Scientist: A helix-borne methionine lies amid the site this nanobody covers on its target, a DNA-binding protein from Pseudonocardiaceae.

The target sequence is MTNQQPLVYSVHQTASQLGVDPATPYRAIREDAFPALKIRSRYAVPTKAMEMLMDEAVDRGGLVDVAELVRQRRDEKELNRLSPGWRR

The starting nanobody is QVQLQESGGGLVQAGGSLRLSCAASGTTFNIPLMGWYRQAPGKEREFVATILRDGYASYADSVKGRFTISRDNAKNTVYLQMNSLKPEDTAVYYCAVLVLYRGGGLKLYAYWGQGTQVTVSS

Predicted structure:
């Protein structure tokens, strides 16, 4: 069994993983509500970022809004950058 | 409402194998992630393996090369093949799934099974 996994998903592959129309992740990415990289003229979703998002949703339990999760992670990174070694 | 039914646990000698199964049923239709977690007595629940709809799998370092996760999307069932079992694999194994709900955005809800005991004797 090989462990050859892609480093990124296309937006279409992401939609397939979520079981939704591609318009859904495109809209979420445009609203900065889903992890994505812009490579030239295309969006790509890092597989690690998707894994971490999904794992966090499992750990939280209950209903989790993906957009809120993504924003919280960005806010945490910004705080850590502004005060390395100095906590909130 | 999603219900999870686990099976396949039991007592096995070190070096042996077990195959866990977990079937999801209910009114849901989108399960982007299925996985296995475990909890040994007196310890916190820990990640074992997860798998996405296309078969992209992730494993804890402690089980890589010994455990294989798979899923059957037609049956909404996830499996964990556990080989080369060690006494430290002894735990209650929990199935977990994420269900995607519509509602103006991407909303996820985690469901957990009741757990199945795996005991590995030395």
């Amino acid at each position: 069994m090989t462990n050859q996994q892609p480093l990124v998903y296309s937006v279409h592959q992401t939609a397939s993983q979520l079981g939704v129309d591609p318009a859904t992740p495109y809209r979420a990415i445009r609203e900065d509500a889903f992890p994505a990289l812009k490579i030239r003229s295309r969006y790509a979703v890092p597989t690690k970022a998707m894994e971490m998002l999904m794992d966090e949703a499992v750990d939280r339990g209950g209903l989790v809004d993906v957009a809120e999760l993504v924003r919280q992670r960005r806010d945490e990174k910004e705080l850590n950058r502004l005060s390395p070694g100095w906590r909130r | 409402q999603v219900q999870l039914q686990e099976s396949g646990g039991g007592l096995v000698q070190a070096g042996g194998s077990l195959r866990l199964s977990c079937a999801a049923s209910g009114t849901t239709f989108n399960i982007p992630l299925m996985g296995w977690y475990r909890q040994a007595p007196g310890k916190e629940r820990e990640f074992v393996a997860t798998i996405l709809r296309d078969g992209y799998a992730s494993y804890a370092d402690s089980v890589k090369g010994r455990f294989t996760i798979s899923r059957d999307n037609a049956k909404n069932t996830v499996y964990l093949q556990m080989n080369s079992l060690k006494p430290e694999d002894t735990a209650v194994y929990y199935c977990a799934v994420l269900v995607l709900y519509r509602g103006g955005g991407l909303k996820l809800y985690a469901y957990w099974g009741q757990g199945t005991q795996v005991t590995v004797s030395s």

With each chain numbered sequentially, not by an antibody scheme, how do they meet?

Colleague: The structures and binding effects are all predictions, and none of these binders has been made or assayed. That methionine, target M54, forms a nonpolar patch with A57 and V58. The binder's CDR3 reaches this patch and pairs with target strand L63 to D65, while CDR2 faces target Q5, Y9 and Q17.

Scientist: The first round is A110Y, in CDR3. What happens?

Colleague: It is predicted to be neutral. Alanine touches target V58; tyrosine also reaches M54, A57, G61 and G62, forming a backbone hydrogen bond with G62. The extra contact brings no evident gain, so the parent sequence stays.

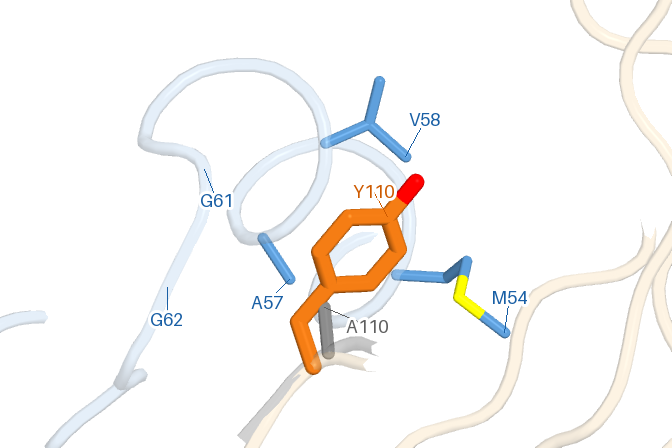
A110Y beside target M54, A57, V58 and G62, with the old side chain gray, the new one orange and target residues blue. Here and below, any dashes link polar atoms that lie close in one sampled model; the discussion ignores those that don't recur across predictions.

Scientist: What about T50I+L52V in CDR2?

Colleague: Predicted affinity holds steady, and the pair is not kept. Threonine only grazes target D55, whereas isoleucine meets E51 and M54. Valine trades target Y9 for Q17 and M50. Binder K107 loses its salt bridge to target D65, perhaps offsetting any gain.

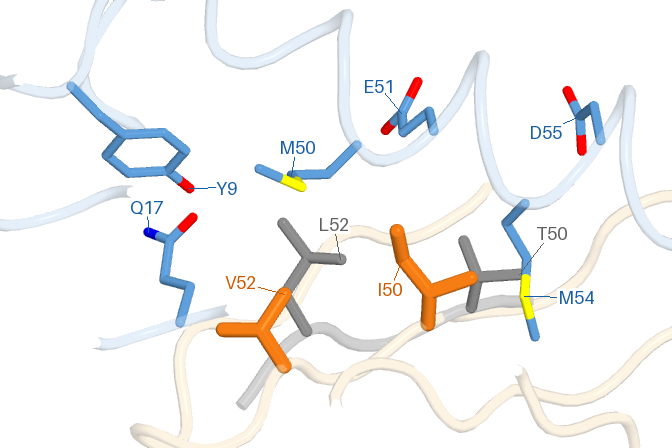
T50I+L52V with target Y9, Q17, M50, E51 and M54.

Scientist: And Y109W in CDR3?

Colleague: It is predicted to be tolerated. Either ring rests on target L63, so the larger one finds no new partner. The parent sequence is unchanged.

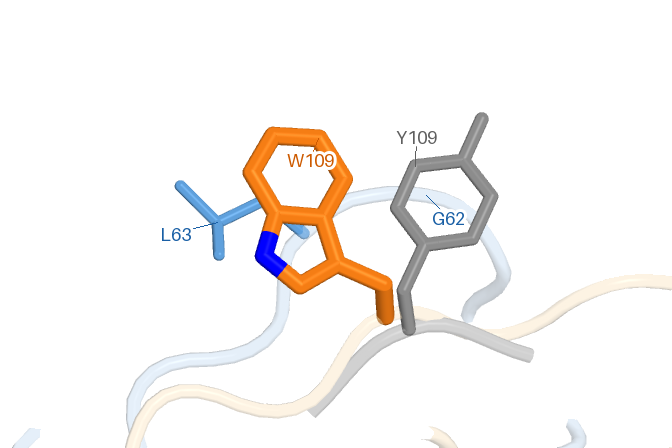
Y109W near target G62 and L63.

Scientist: How does Y56N+Y109Q fare?

Colleague: Predicted affinity increases, making this the parent sequence. In CDR2, tyrosine lies against target Q5 and T47, while asparagine hydrogen-bonds to Q5 and Y9. Glutamine keeps the target L63 contact, adds G62 and bonds to the L63 backbone. These amides may outweigh hydrogen bonds lost by binder R53 and D54, though neither mutation can be credited alone.

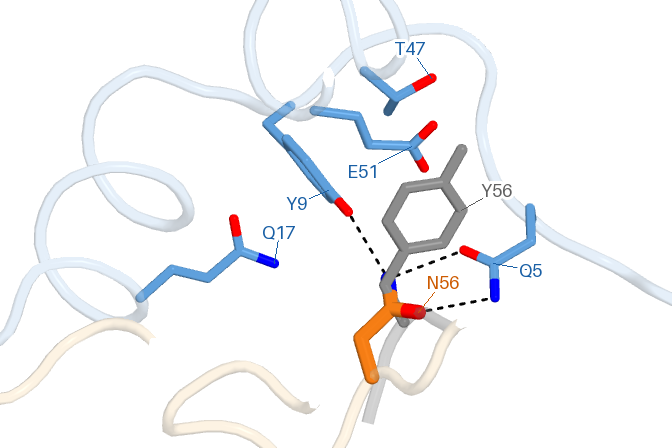
Y56N among target Q5, Y9, Q17 and T47.

Scientist: What does A110Y do on this parent sequence?

Colleague: Here it is predicted to be deleterious, and is dropped. Alanine touches target V58, but the tyrosine variant cannot be placed reliably. Contacts don't explain the difference from the first round; the surrounding sequence seems to matter.

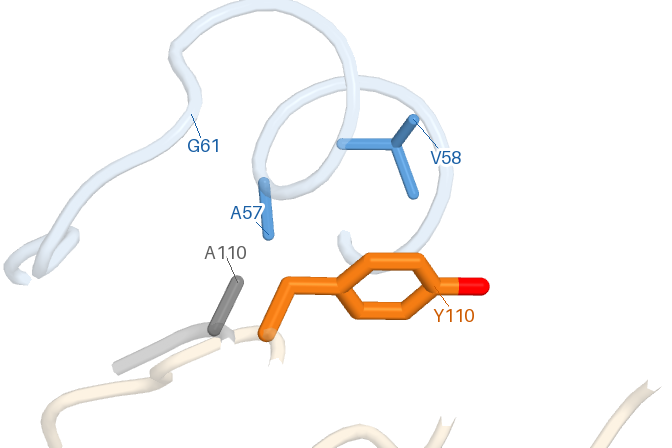
A110Y with target A57, V58 and G61.

Scientist: What comes of R102K+Q109M, both in CDR3?

Colleague: The pair is predicted to be harmless, but is not adopted. Lysine preserves arginine's charge and its contact with target V20. Methionine still touches target G62 and L63, without glutamine's hydrogen bond.

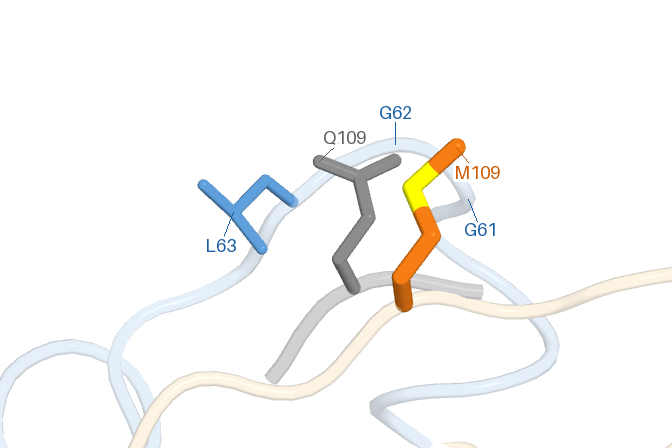
Q109M alongside target G61, G62 and L63.

Scientist: What about L108N in the same loop?

Colleague: It is predicted to diminish binding sharply and is discarded. Leucine nestles against target A57 and V66 while its backbone pairs with V64. The variant has no dependable pose, plausibly because a polar amide suits this greasy spot poorly.

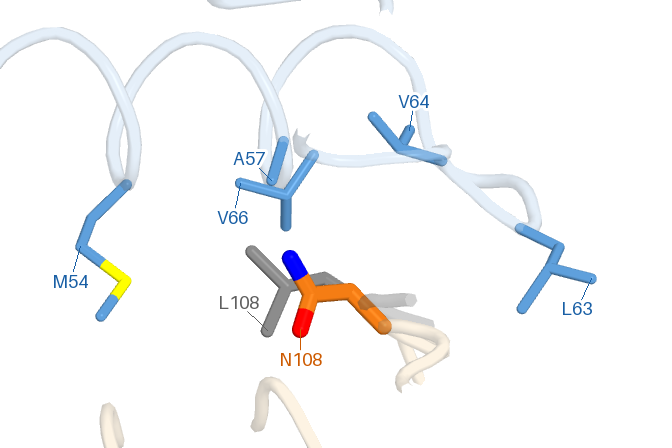
L108N laid onto the earlier design's pose, with target M54, A57, V64 and V66.

Scientist: And Q109M by itself?

Colleague: It is predicted to be neutral, so glutamine stays. Contacts with target G62 and L63 persist, and binder R53 regains a backbone hydrogen bond to target Q17. Glutamine's own bond to L63 appears dispensable.

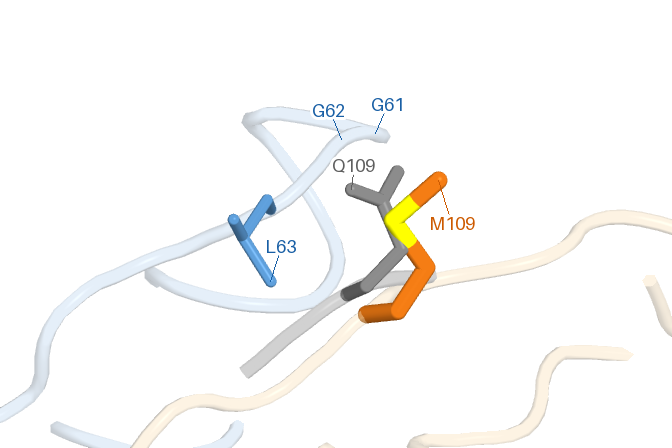
Q109M next to target G61, G62 and L63.

Scientist: What follows from N56K+L98F?

Colleague: Predicted affinity decreases, and both are left behind. Asparagine bonds to target Q5 and Y9, and leucine, in CDR3, covers M54, A57 and V58. The variant's placement is uncertain. Lysine may lose those bonds, or phenylalanine may crowd the helix.

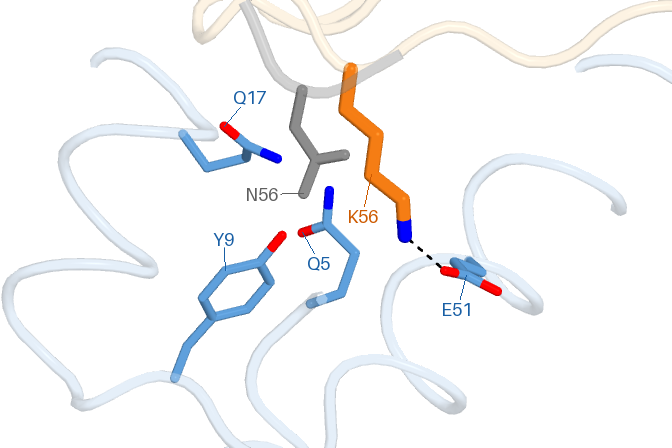
N56K with target Q5, Y9, Q17 and E51.

Scientist: How about R53A+L108R?

Colleague: This is predicted to be severely damaging and is rejected. In the parent sequence, CDR2's R53 touches target Q17, and L108 touches A57 and V66. No trustworthy pose emerges. A charge in leucine's nonpolar seat is the likely problem, given L108N, although R53A may contribute.

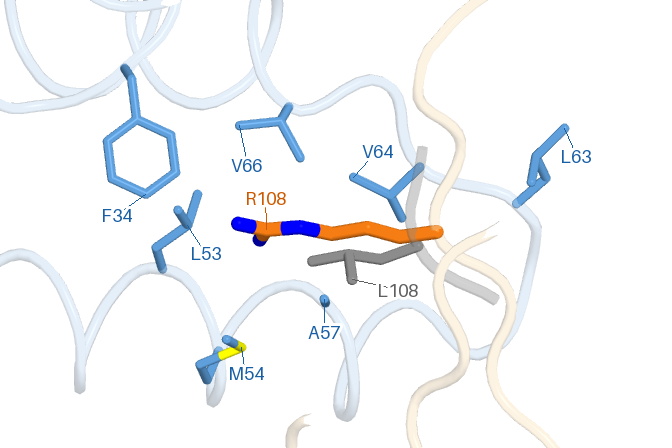
L108R laid onto the earlier design's pose, with target L53, A57, V64 and V66.

Scientist: And R102S+L106N, within CDR3?

Colleague: Predicted affinity decreases steeply, so the parent sequence stands. Arginine meets target V20, while leucine lies against T24, F34 and V66 and pairs with the V66 backbone. The variant cannot be docked with confidence. Losing leucine's nonpolar surface could be responsible, but this round cannot separate the mutations.

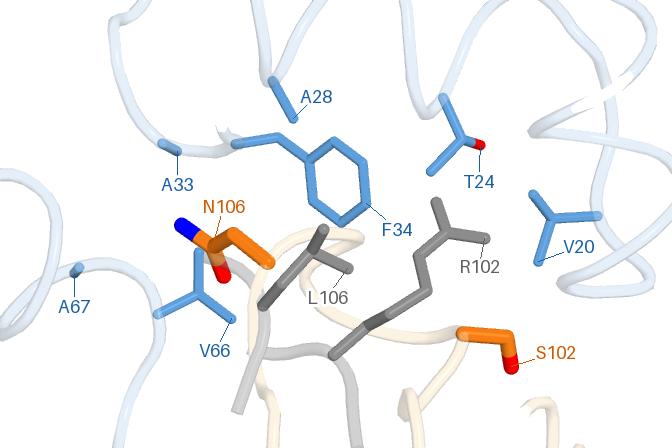
R102S+L106N with target V20, T24, F34 and V66.

Scientist: What does A110G do?

Colleague: It is predicted to be harmful, and alanine stays. Glycine gives up target V58 and merely brushes A57, which binder L108 no longer contacts. Removing the methyl group may both uncover the patch and loosen the loop.

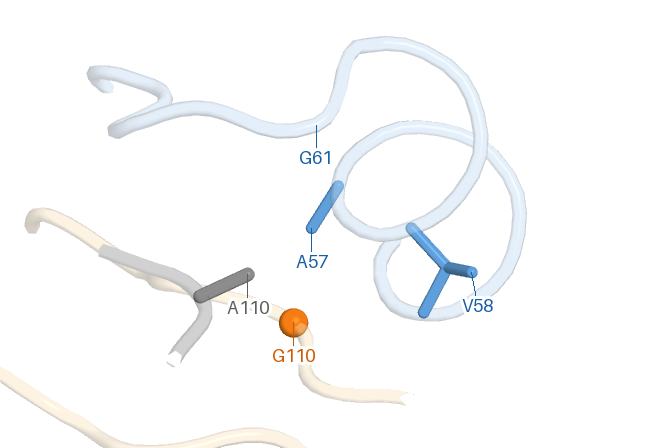
A110G near target A57, V58 and G61.

Scientist: What about L52F?

Colleague: It is predicted to boost binding and joins the parent sequence. Leucine by now only skims target Y9 and Q17, whereas phenylalanine sits against Q17, M50 and M54. The ring probably fills space that leucine and valine cannot, and methionines make good aromatic partners.

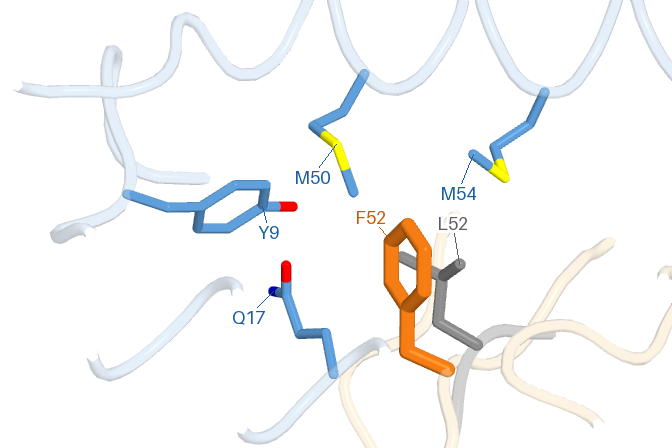
L52F among target Y9, Q17, M50 and M54.

Scientist: How does P32V+A110L turn out?

Colleague: The pair is predicted to be beneficial and is carried forward. In CDR1, valine touches target L18, as proline does. Alanine's contacts are now faint, but leucine covers target M54, A57, V58 and G62, with a backbone hydrogen bond to G62. That suggests better nonpolar filling, yet tyrosine makes similar contacts without benefit. Binder F52 also shifts toward target Y9, T47 and E51, so the credit is uncertain.

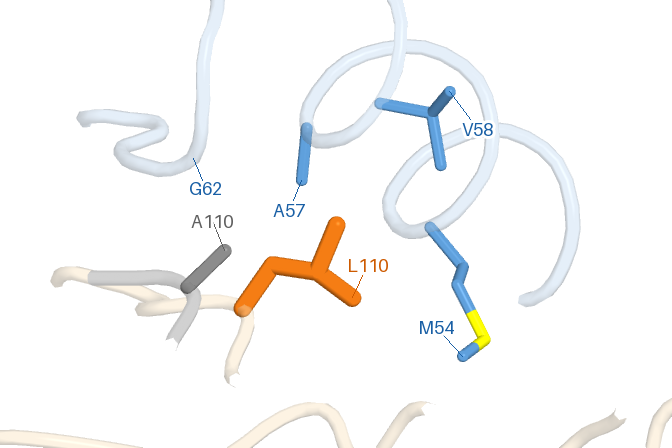
A110L against target M54, A57, V58 and G62.

Scientist: And V97S, at the base of CDR3?

Colleague: It is predicted to be tolerated, though not retained. Both side chains hardly reach target M54, so polarity here probably matters little to the interface.

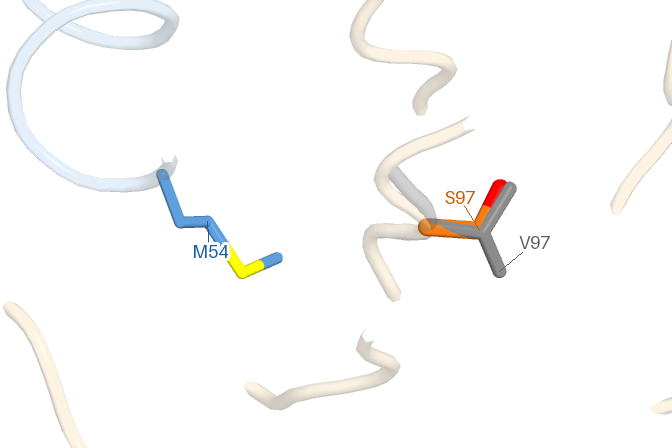
V97S with target M54.

Scientist: What happens with L106Q?

Colleague: It is predicted to be strongly deleterious and is set aside. Leucine contacts target F34 and V66 and pairs with the V66 backbone; with glutamine, no convincing complex forms. This lone mutation supports a need for nonpolar character here, consistent with R102S+L106N.

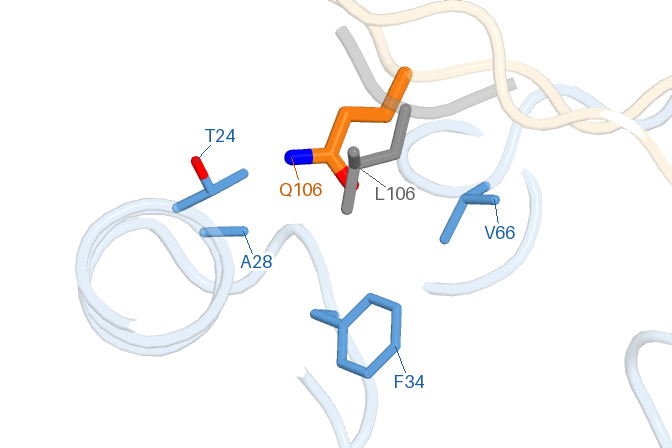
L106Q with target T24, A28, F34 and V66.

Scientist: What about L33F+F52Y?

Colleague: It is predicted to diminish binding and is not kept. In CDR1, phenylalanine adds target M50 to leucine's M54 contact. Tyrosine keeps target Q17 and M50 but loses Y9, T47 and E51, and binder R53 and D54 lose hydrogen bonds. Either the hydroxyl or the bulkier neighbour could be displacing CDR2.

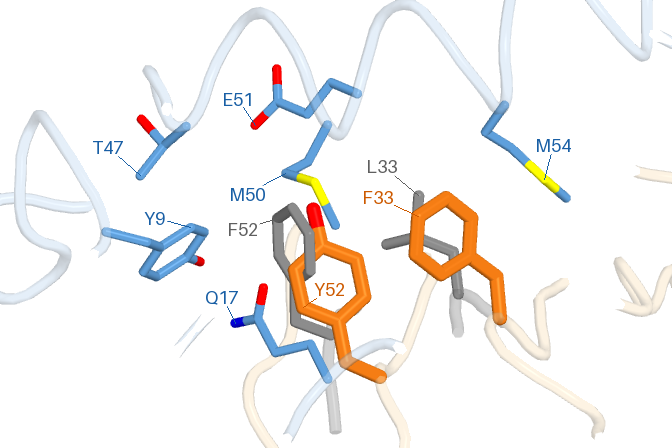
L33F+F52Y with target Y9, Q17, T47, M50, E51 and M54.

Scientist: Which design comes out best overall?

Colleague: The one carrying P32V+L52F+Y56N+Y109Q+A110L. Its predicted affinity is far above the start's, with moderate confidence in the modelled interface.

Its sequence is QVQLQESGGGLVQAGGSLRLSCAASGTTFNIVLMGWYRQAPGKEREFVATIFRDGNASYADSVKGRFTISRDNAKNTVYLQMNSLKPEDTAVYYCAVLVLYRGGGLKLQLYWGQGTQVTVSS

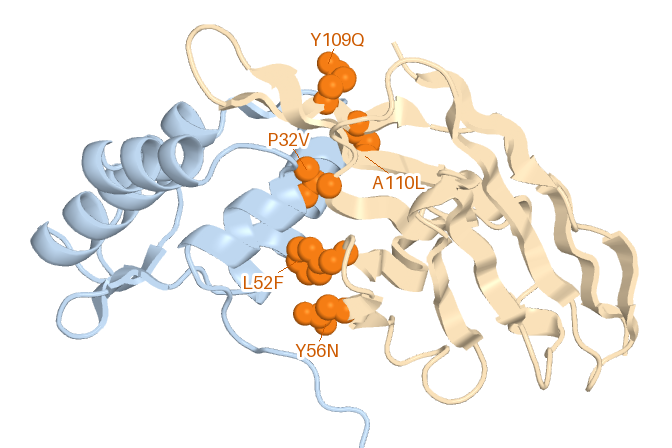
The final complex, with the target pale blue, the binder pale orange and side chains that differ from the start as orange spheres.

Scientist: So what does this target want from a binder?

Colleague: The predictions favor leucines at binder positions 106 and 108, against target F34, L53 and V66, with their backbones paired to V66 and V64. They favor phenylalanine at 52, near target Q17 and M50. Leucine at 110, over target M54, A57 and V58, and asparagine at 56, by target Q5, also look suitable, though each arrives with a partner mutation. Binder positions 97 and 109 are more forgiving.

The predictions argue against polar or charged side chains at 106 and 108, and against glycine or tyrosine at 110. N56K+L98F and L33F+F52Y are also disfavored as pairs.